Mutating a nanobody against a STAS protein

The target was the sulfate transporter/antisigma-factor antagonist STAS from Spirochaeta thermophila.

Target sequence: METLEIIHYLKDGDKLIFFLPRHLRAVGAYSLFTHAEKLIQEHNPSAILLDLSGTEYIDSTTIGTFLKLRACMLGRQGAFLLANIHPKVARILSDMHLYDYFSRFSDEALSRVREKVLDSVPVIDKRFLAPWYLKETHECLVKAAPALKESFLPLLRALEAKIALSCNQRAGV

Starting nanobody, numbered sequentially along the chain: QVQLQESGGGLVQPGGSLRLSCAASGSVSSIAATGWYRQPPGKQREWVATIARRGTILYADSVKGRFAISRDNAKNTVYLQMNDLKPEDTAVYYCNAEMRYSPSWGQGTQVTVSS

The predicted pose of the binder on its target:
């Protein structure tokens, strides 16, 4: 399970810079969101920069996570940017009609920042990855790129059913 | 909905200056940030500068010290003052309005820096 690769970050003045691992999937994406949301609340940064120079794969939950973080930052009138997008990830975003949805740039100087002493995002146990998070991230995807709706409709229906069953069980019938 | 109209592009000699304007209309209160991007010939669109509603300003390293972004709230217009222009600044310049869900993009204005 190489998806346990660590997300490193640095607070650089009023910016947060996250260095994403080679592969980022649902557990890592949820871990990123949870910790970034805490840091946003604590520091109210002017921008979040995600450095993707070392990232070769992201899944749909991860892209939905990017959309959620973007919304958080824009709601706080701050900025959200993707940096140094690897060609493989650029293709994934383009295939999902989301490449132009994100503010993007290339900056090789971020590689020198990566060499500094960095903090780490705590990895959340996959047992705590809830169906509601998967549903929310995919709803964000479909809202941002409506062409994806038919591709993700079966997943969204399955997640809705799973959430409904959990609510009925917790209601103590 | 938000509509954006860029203006101020043109032909200029190296070392010259231009001021681009991005006028916003429609639901302008929904704009959280406005950005400038450029697409050089044969290259992907790249970020240049952003001004957030809170007034936070960010620049790409390649334009720091030469370009200045500003906003006139009374006119709902964001400006990009471009000084000391170089041939590598030649591009179509786009403005973008960052909103909670879907951004809005202008149609672009051509900037050409040539002797």
């Amino acid at each position: 399970m190489e998806t346990l690769e660590i997300i490193h970050y640095l607070k650089d003045g009023d910016k947060l810079i996250f260095f994403l691992p080679r592969h980022l999937r649902a557990v890592g994406a949820y871990s990123l969101f949870t910790h970034a949301e805490k840091l946003i609340q604590e520091h109210n940064p002017s921008a979040i920069l995600l450095d993707l120079s070392g990232t070769e794969y992201i899944d749909s939950t991860t892209i939905g996570t990017f959309l959620k973080l973007r919304a958080c930052m824009l709601g706080r009138q701050g900025a959200f940017l993707l940096a140094n997008i690897h060609p493989k990830v650029a293709r994934i975003l383009s295939d999902m009609h989301l490449y132009d949805y994100f503010s993007r740039f290339s900056d090789e100087a971020l590689s020198r920042v990566r060499e500094k002493v960095l903090d780490s995002v705590p990895v959340i146990d996959k047992r705590f990855l809830a169906p509601w998070y998967l549903k929310e991230t995919h709803e964000c995807l479909v809202k941002a790129a409506p062409a994806l709706k038919e591709s993700f409709l079966p997943l969204l229906r399955a997640l809705e059913a799973k959430i409904a069953l959990s609510c009925n069980q917790r209601a103590g019938v | 909905q938000v509509q954006l109209q860029e203006s101020g592009g043109g032909l200029v000699q190296p070392g010259g200056s231009l001021r681009l304007s991005c006028a916003a209309s429609g639901s302008v209160s929904s704009i959280a940030a406005t950005g400038w991007y450029r697409q050089p010939p044969g290259k992907q669109r790249e970020w240049v500068a952003t001004i957030a509603r809170r007034g936070t300003i960010l620049y790409a390293d390649s334009v720091k010290g030469r370009f200045a972004i500003s906003r006139d709230n009374a006119k709902n217009t964001v400006y990009l003052q471009m000084n000391d222009l170089k041939p590598e600044d030649t591009a179509v310049y786009y403005c973008n309005a960052e909103m909670r869900y879907s951004p809005s993009w202008g149609q672009g204005t051509q900037v050409t820096v040539s002797s």

Every structure described here, and every gain, loss or lack of change in binding, was computed rather than measured.

The first trial was Arg54Met, in the binder's CDR2 loop. The arginine hydrogen bonded to the backbone of target Asn44 and Arg76 and to the Asn44 side chain, and it lay against target Gln77. The prediction was that binding went down. No reliable pose emerged, plausibly because methionine keeps much of arginine's length but has no side-chain hydrogen bond donors. The starting design remained the incumbent, the best design so far.

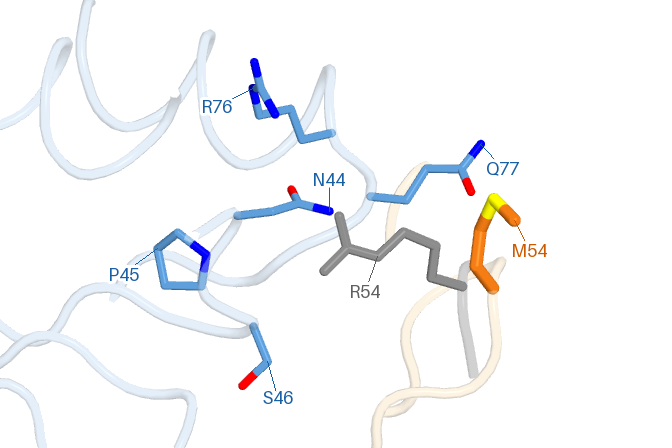
Arg54Met laid onto the earlier pose, with the old side chain gray, the new one orange and target residues, including Asn44, Arg76 and Gln77, blue. In every panel, a dashed line is a polar contact in that particular model; the text follows the consensus of the predictions, so the two can differ.

Trial 2, Arg54Phe, put an aromatic ring in place of the same arginine beside target Asn44 and Arg76. Its computed effect on binding was unfavorable. The complex could not be modelled with confidence, and a likely reason is that a nonpolar ring offers little to backbone carbonyls.

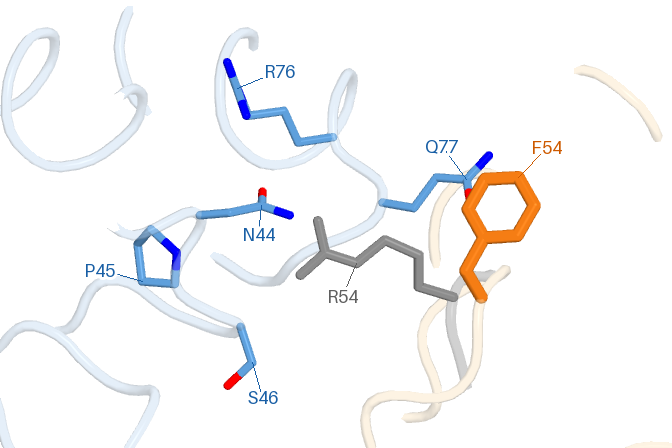
Arg54Phe overlaid on the earlier pose, near target Asn44, Arg76 and Gln77.

Trial 3, Arg54His, offered those target residues a polar ring. According to the model, it likely diminished binding, and the binder's placement was again uncertain. Histidine can donate a hydrogen bond, but it was probably too short to bridge the groups that arginine reached.

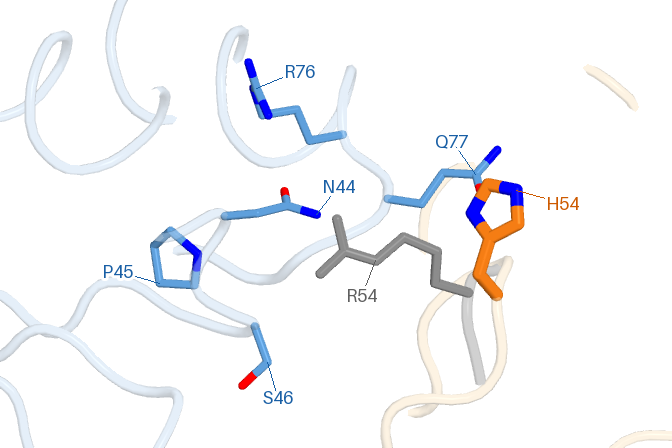
Arg54His on the earlier pose, with target Asn44, Arg76 and Gln77.

Trial 4 made Tyr101Leu in CDR3. The binder's tyrosine rested against target Lys143 and made backbone hydrogen bonds to target Arg70 and the target's own Tyr101. The predicted result was essentially no change in binding, so the incumbent stayed. Leucine lost the bond to Arg70 but kept the other contacts, suggesting that the aromatic ring was dispensable.

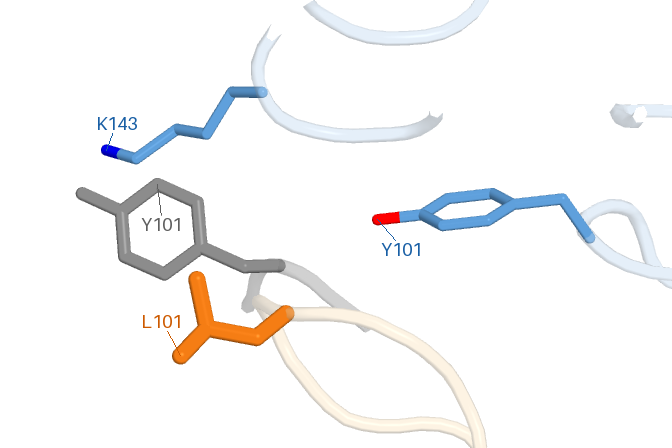
Binder mutation Tyr101Leu beside target Tyr101 and Lys143.

Trial 5, Arg54Tyr, returned to the arginine that bridged target Asn44 and Arg76. Placing it in the incumbent loosened the modelled grip on the target and left no dependable pose. A single hydroxyl on a rigid ring presumably could not replace the several donors of a guanidinium group.

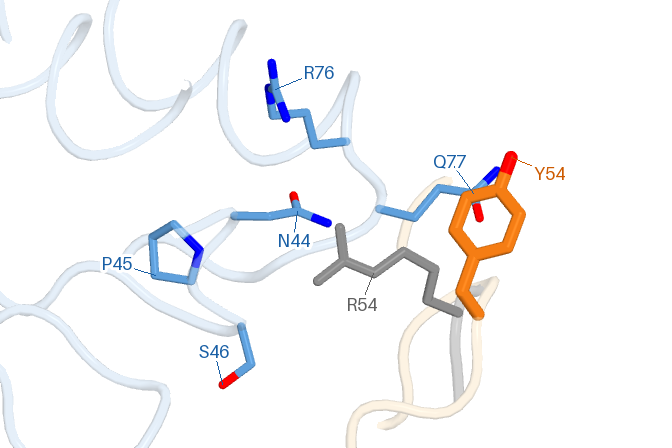
Arg54Tyr superimposed on the earlier pose, near target Asn44, Arg76 and Gln77.

Trial 6, Ala52Ser, added a hydroxyl to a CDR2 residue that had no consistent contact with the target. It made predicted binding weaker. There was no trustworthy pose, so contacts could not explain the result; the position may have had little tolerance for a larger, more polar group.

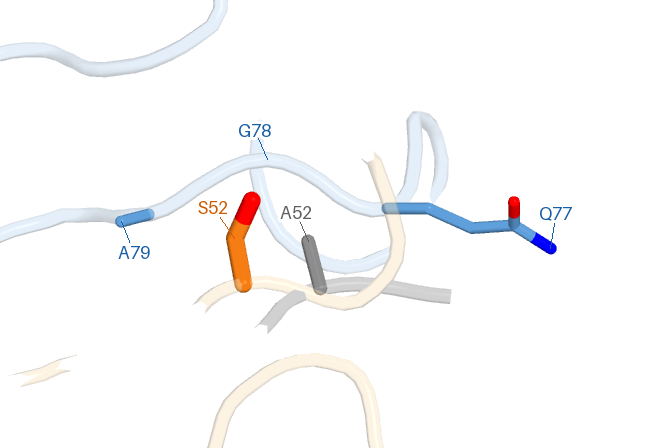
Ala52Ser with target Gln77, Gly78 and Ala79.

Trial 7 combined Arg54Lys, Tyr101Trp and Ser102Tyr. Binder Arg54 held target Asn44 and Arg76, binder Tyr101 met target Arg70, Tyr101 and Lys143, and its CDR3 neighbor Ser102 only grazed target Tyr101. The model's call was that binding fell, with no convincing pose. Lysine kept the charge but not arginine's hydrogen bonding geometry, and the larger rings may have crowded CDR3, but no one mutation could be blamed.

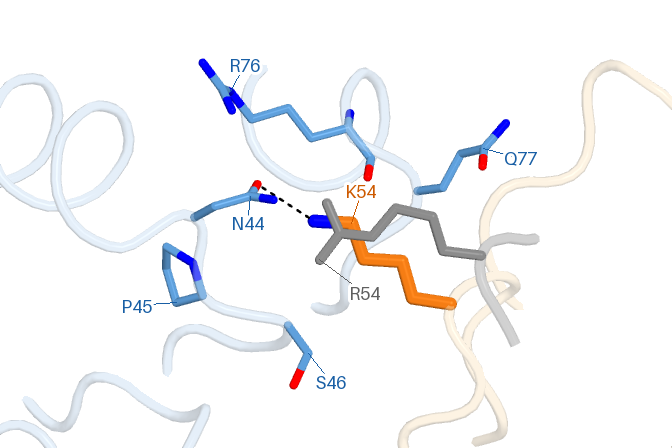
Arg54Lys near target Asn44, Arg76 and Gln77.

Trial 8, Ala32Val, enlarged a CDR1 residue that sat against target Leu74 and Gln77. The estimated effect on binding was unfavorable. The binder could not be placed reliably, perhaps because branched valine did not fit a space suited to a methyl group.

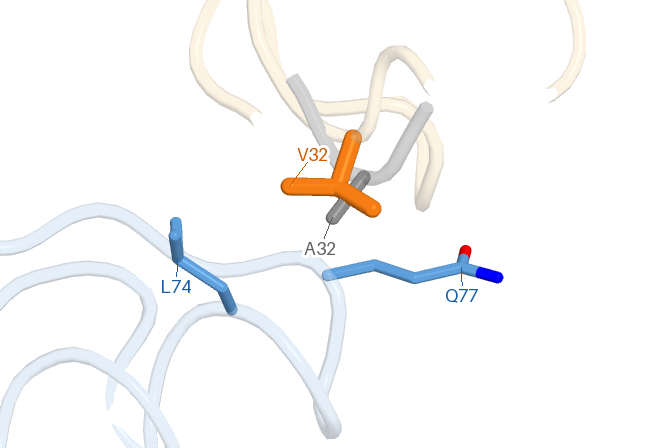
Ala32Val beside target Leu74 and Gln77.

Trial 9, Arg53Thr, shortened a CDR2 residue that leaned on target Gln77. By the model's account, it likely had little effect on binding, and it was not kept. Threonine still touched Gln77, so neither length nor positive charge seemed necessary here, in contrast to the demands at position 54.

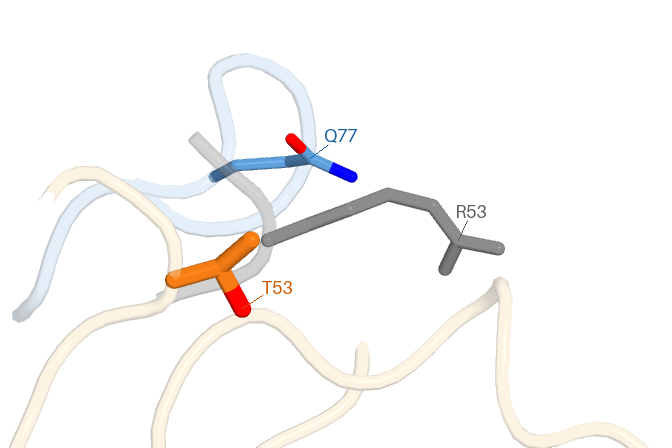
Arg53Thr beside target Gln77.

Trial 10, Pro103Val, changed a CDR3 residue in contact with target Tyr101. The prediction was a far better binder, which became the incumbent. Valine kept that contact, and the differences appeared elsewhere. Binder Arg100 now lay against target Ala71 and hydrogen bonded to its backbone, and binder Arg54 gained a backbone-to-backbone bond with target Gln77, although binder Tyr101 lost its bond to target Arg70. Proline restricts the backbone, so its removal may have let CDR3 settle more favorably against the target helix.

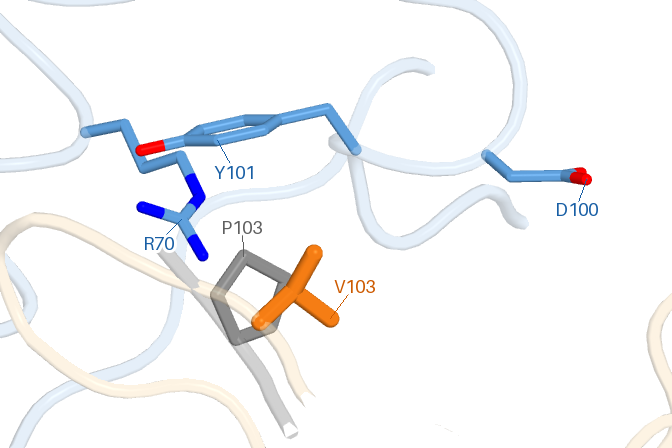
Pro103Val with target Arg70, Asp100 and Tyr101.

Trial 11 was Met99Phe, at a CDR3 residue that hydrogen bonded through its backbone to target Arg70. Adding it to the incumbent loosened the predicted hold on the target, and it was dropped. That bond survived, and binder Arg45, Trp47 and Thr56 even gained contacts with target Arg104, Leu81 and Ser46, respectively. The contacts therefore did not explain the decline.

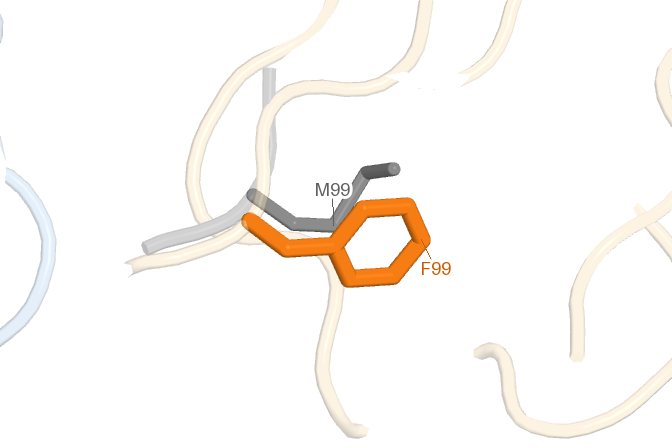
Met99Phe, with no target residue close enough to be drawn.

Trial 12, Glu98Gly, removed a CDR3 side chain that formed a salt bridge with target Arg70, touched target Leu74 and hydrogen bonded to target Ser103. It made computed binding stronger and joined Pro103Val in the incumbent. Glycine only brushed Arg70 and Leu74, while binder Ala32 gained contact with target Gln77 and binder Arg54 with target Asn44. Stripping water from a carboxylate is costly, and the glutamate's interactions may not have repaid that cost. Glycine may also have allowed a closer fit.

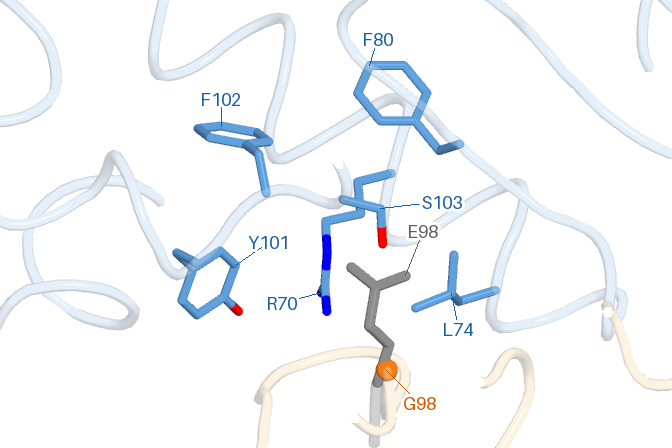
Glu98Gly among target residues including Arg70, Leu74 and Ser103.

Trial 13 repeated Met99Phe on this new incumbent, where the methionine still made its backbone bond to target Arg70. The prediction put binding sharply down, and methionine stayed. The bond persisted, but the contacts just gained by binder Ala32 and Arg54 disappeared, as did a hydrogen bond from binder Trp47 to the backbone of target Arg104. Since phenylalanine fared worse in both backgrounds, its rigid bulk may have acted indirectly, through the shape of the loop.

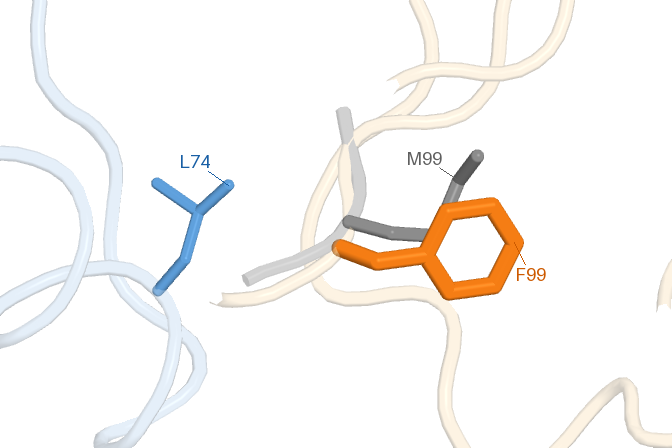
Met99Phe near target Leu74.

Trial 14 combined Ala33Val, Ala52Gly and Ser102Gly, one in each CDR. In the incumbent, Ala33 scarcely reached target Gly78, Ala52 now rested on that glycine, and Ser102 made backbone hydrogen bonds to target Arg70 and Tyr101. The computed effect was favorable, and all three mutations were carried forward. Val33 met target Ala79, Gly52 had no lasting contact, and Gly102 kept the backbone bonds. Binder Arg54 lost its packing against target Asn44 and its backbone bond with target Gln77, and binder Thr56 lost a hydrogen bond to target Ser46. New nonpolar contact or greater loop freedom may have outweighed these losses, but no mutation was tested alone.

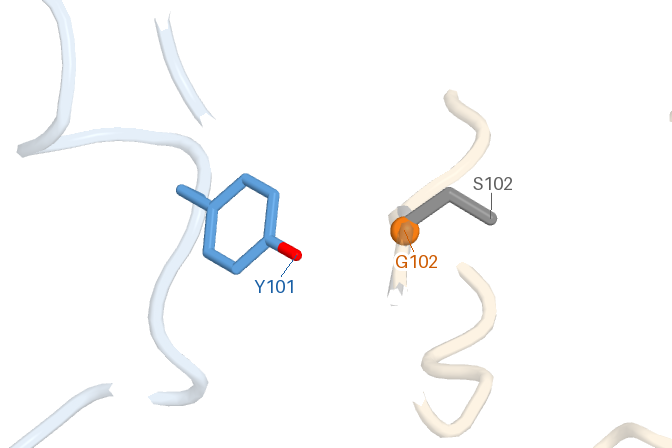
Ser102Gly beside target Tyr101.

Trial 15, Val28Thr, altered a CDR1 residue with no persistent target contact. The model suggested that binding was likely unaffected, and the incumbent stood. Threonine did not engage the target either, which probably explained the indifference.

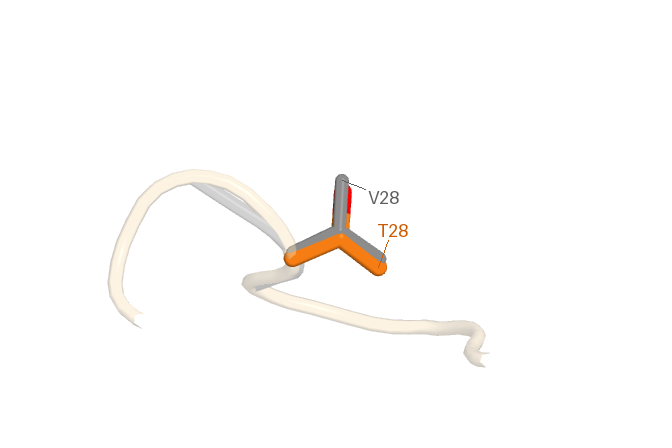
Val28Thr, with no target residue near enough to show.

Trial 16 introduced Arg54Glu, Tyr101Glu and Gly102Asp. Binder Arg54 was by then bonded to the backbone of target Asn44, Pro45 and Arg76, binder Tyr101 lay against target Ala71 and Lys143, and Gly102 bonded to target Arg70 and Tyr101. Together the mutations greatly loosened the predicted grip, leaving no credible pose, and none was kept. Glutamate cannot replace arginine as a donor to carbonyls, and the added negative charge may have been costly to bury, although the separate effects were unknown.

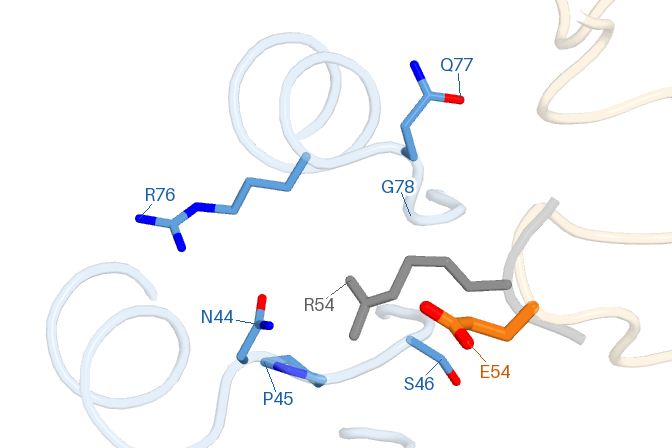
Arg54Glu laid onto the earlier pose, near target Asn44, Pro45, Arg76 and Gln77.

Trial 17, Tyr101Ala, removed the binder ring that touched target Ala71 and Lys143. It made predicted binding about the same, so tyrosine stayed. Alanine only skimmed target Tyr101, and binder Arg100 lost a backbone bond to target Arg70. As with leucine earlier, the result implied that this side chain contributed little.

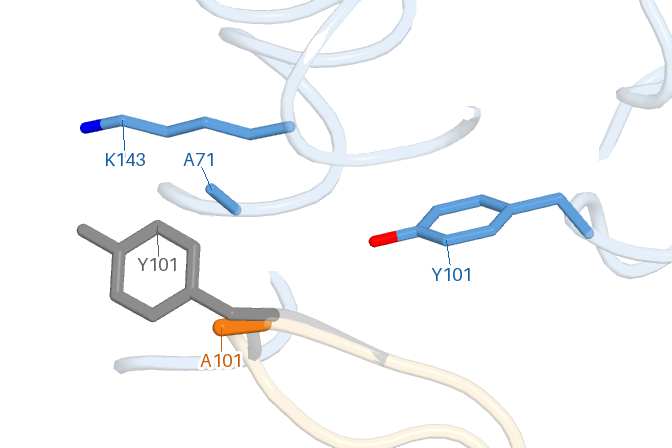
Binder mutation Tyr101Ala with target Ala71, Tyr101 and Lys143.

The best design overall came from trial 14 and carried Ala33Val, Ala52Gly, Glu98Gly, Ser102Gly and Pro103Val. It was predicted to bind far better than the start, with a confidently modelled interface.

Final sequence: QVQLQESGGGLVQPGGSLRLSCAASGSVSSIAVTGWYRQPPGKQREWVATIGRRGTILYADSVKGRFAISRDNAKNTVYLQMNDLKPEDTAVYYCNAGMRYGVSWGQGTQVTVSS

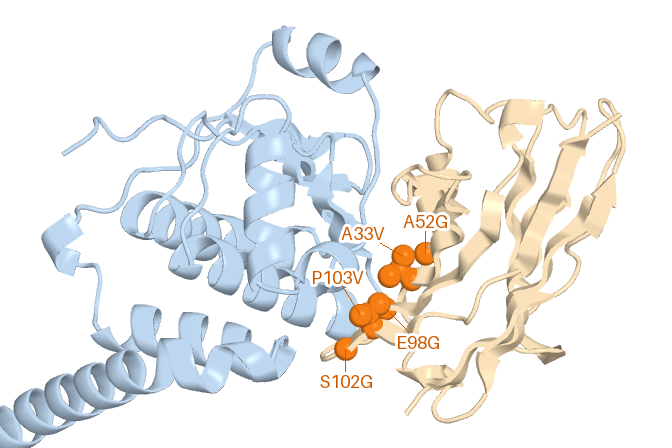
The whole final complex, with the target pale blue, the binder pale orange and the side chains that differ from the start as orange spheres.

Against this target, the predictions favored arginine at binder position 54, donating hydrogen bonds to the backbone of target Asn44, Pro45 and Arg76. They also favored a CDR3 that met target Arg70 and Tyr101 largely through its backbone, with glycine at 98, methionine at 99 and valine at 103. Small alanine suited position 32 against target Leu74 and Gln77, while Val33, Gly52 and Gly102 were supported only as a set. The unmutated framework added modelled contacts, from binder Tyr37 and Trp47 to the target strand around Arg104 and from binder Arg45 and Trp105 to target Asp100. Binder positions 28, 53 and 101 tolerated the single mutations tried. The predictions argued against replacing Arg54, placing valine at 32, serine at 52 or phenylalanine at 99, keeping glutamate at 98 or proline at 103, and making positions 54, 101 and 102 acidic together.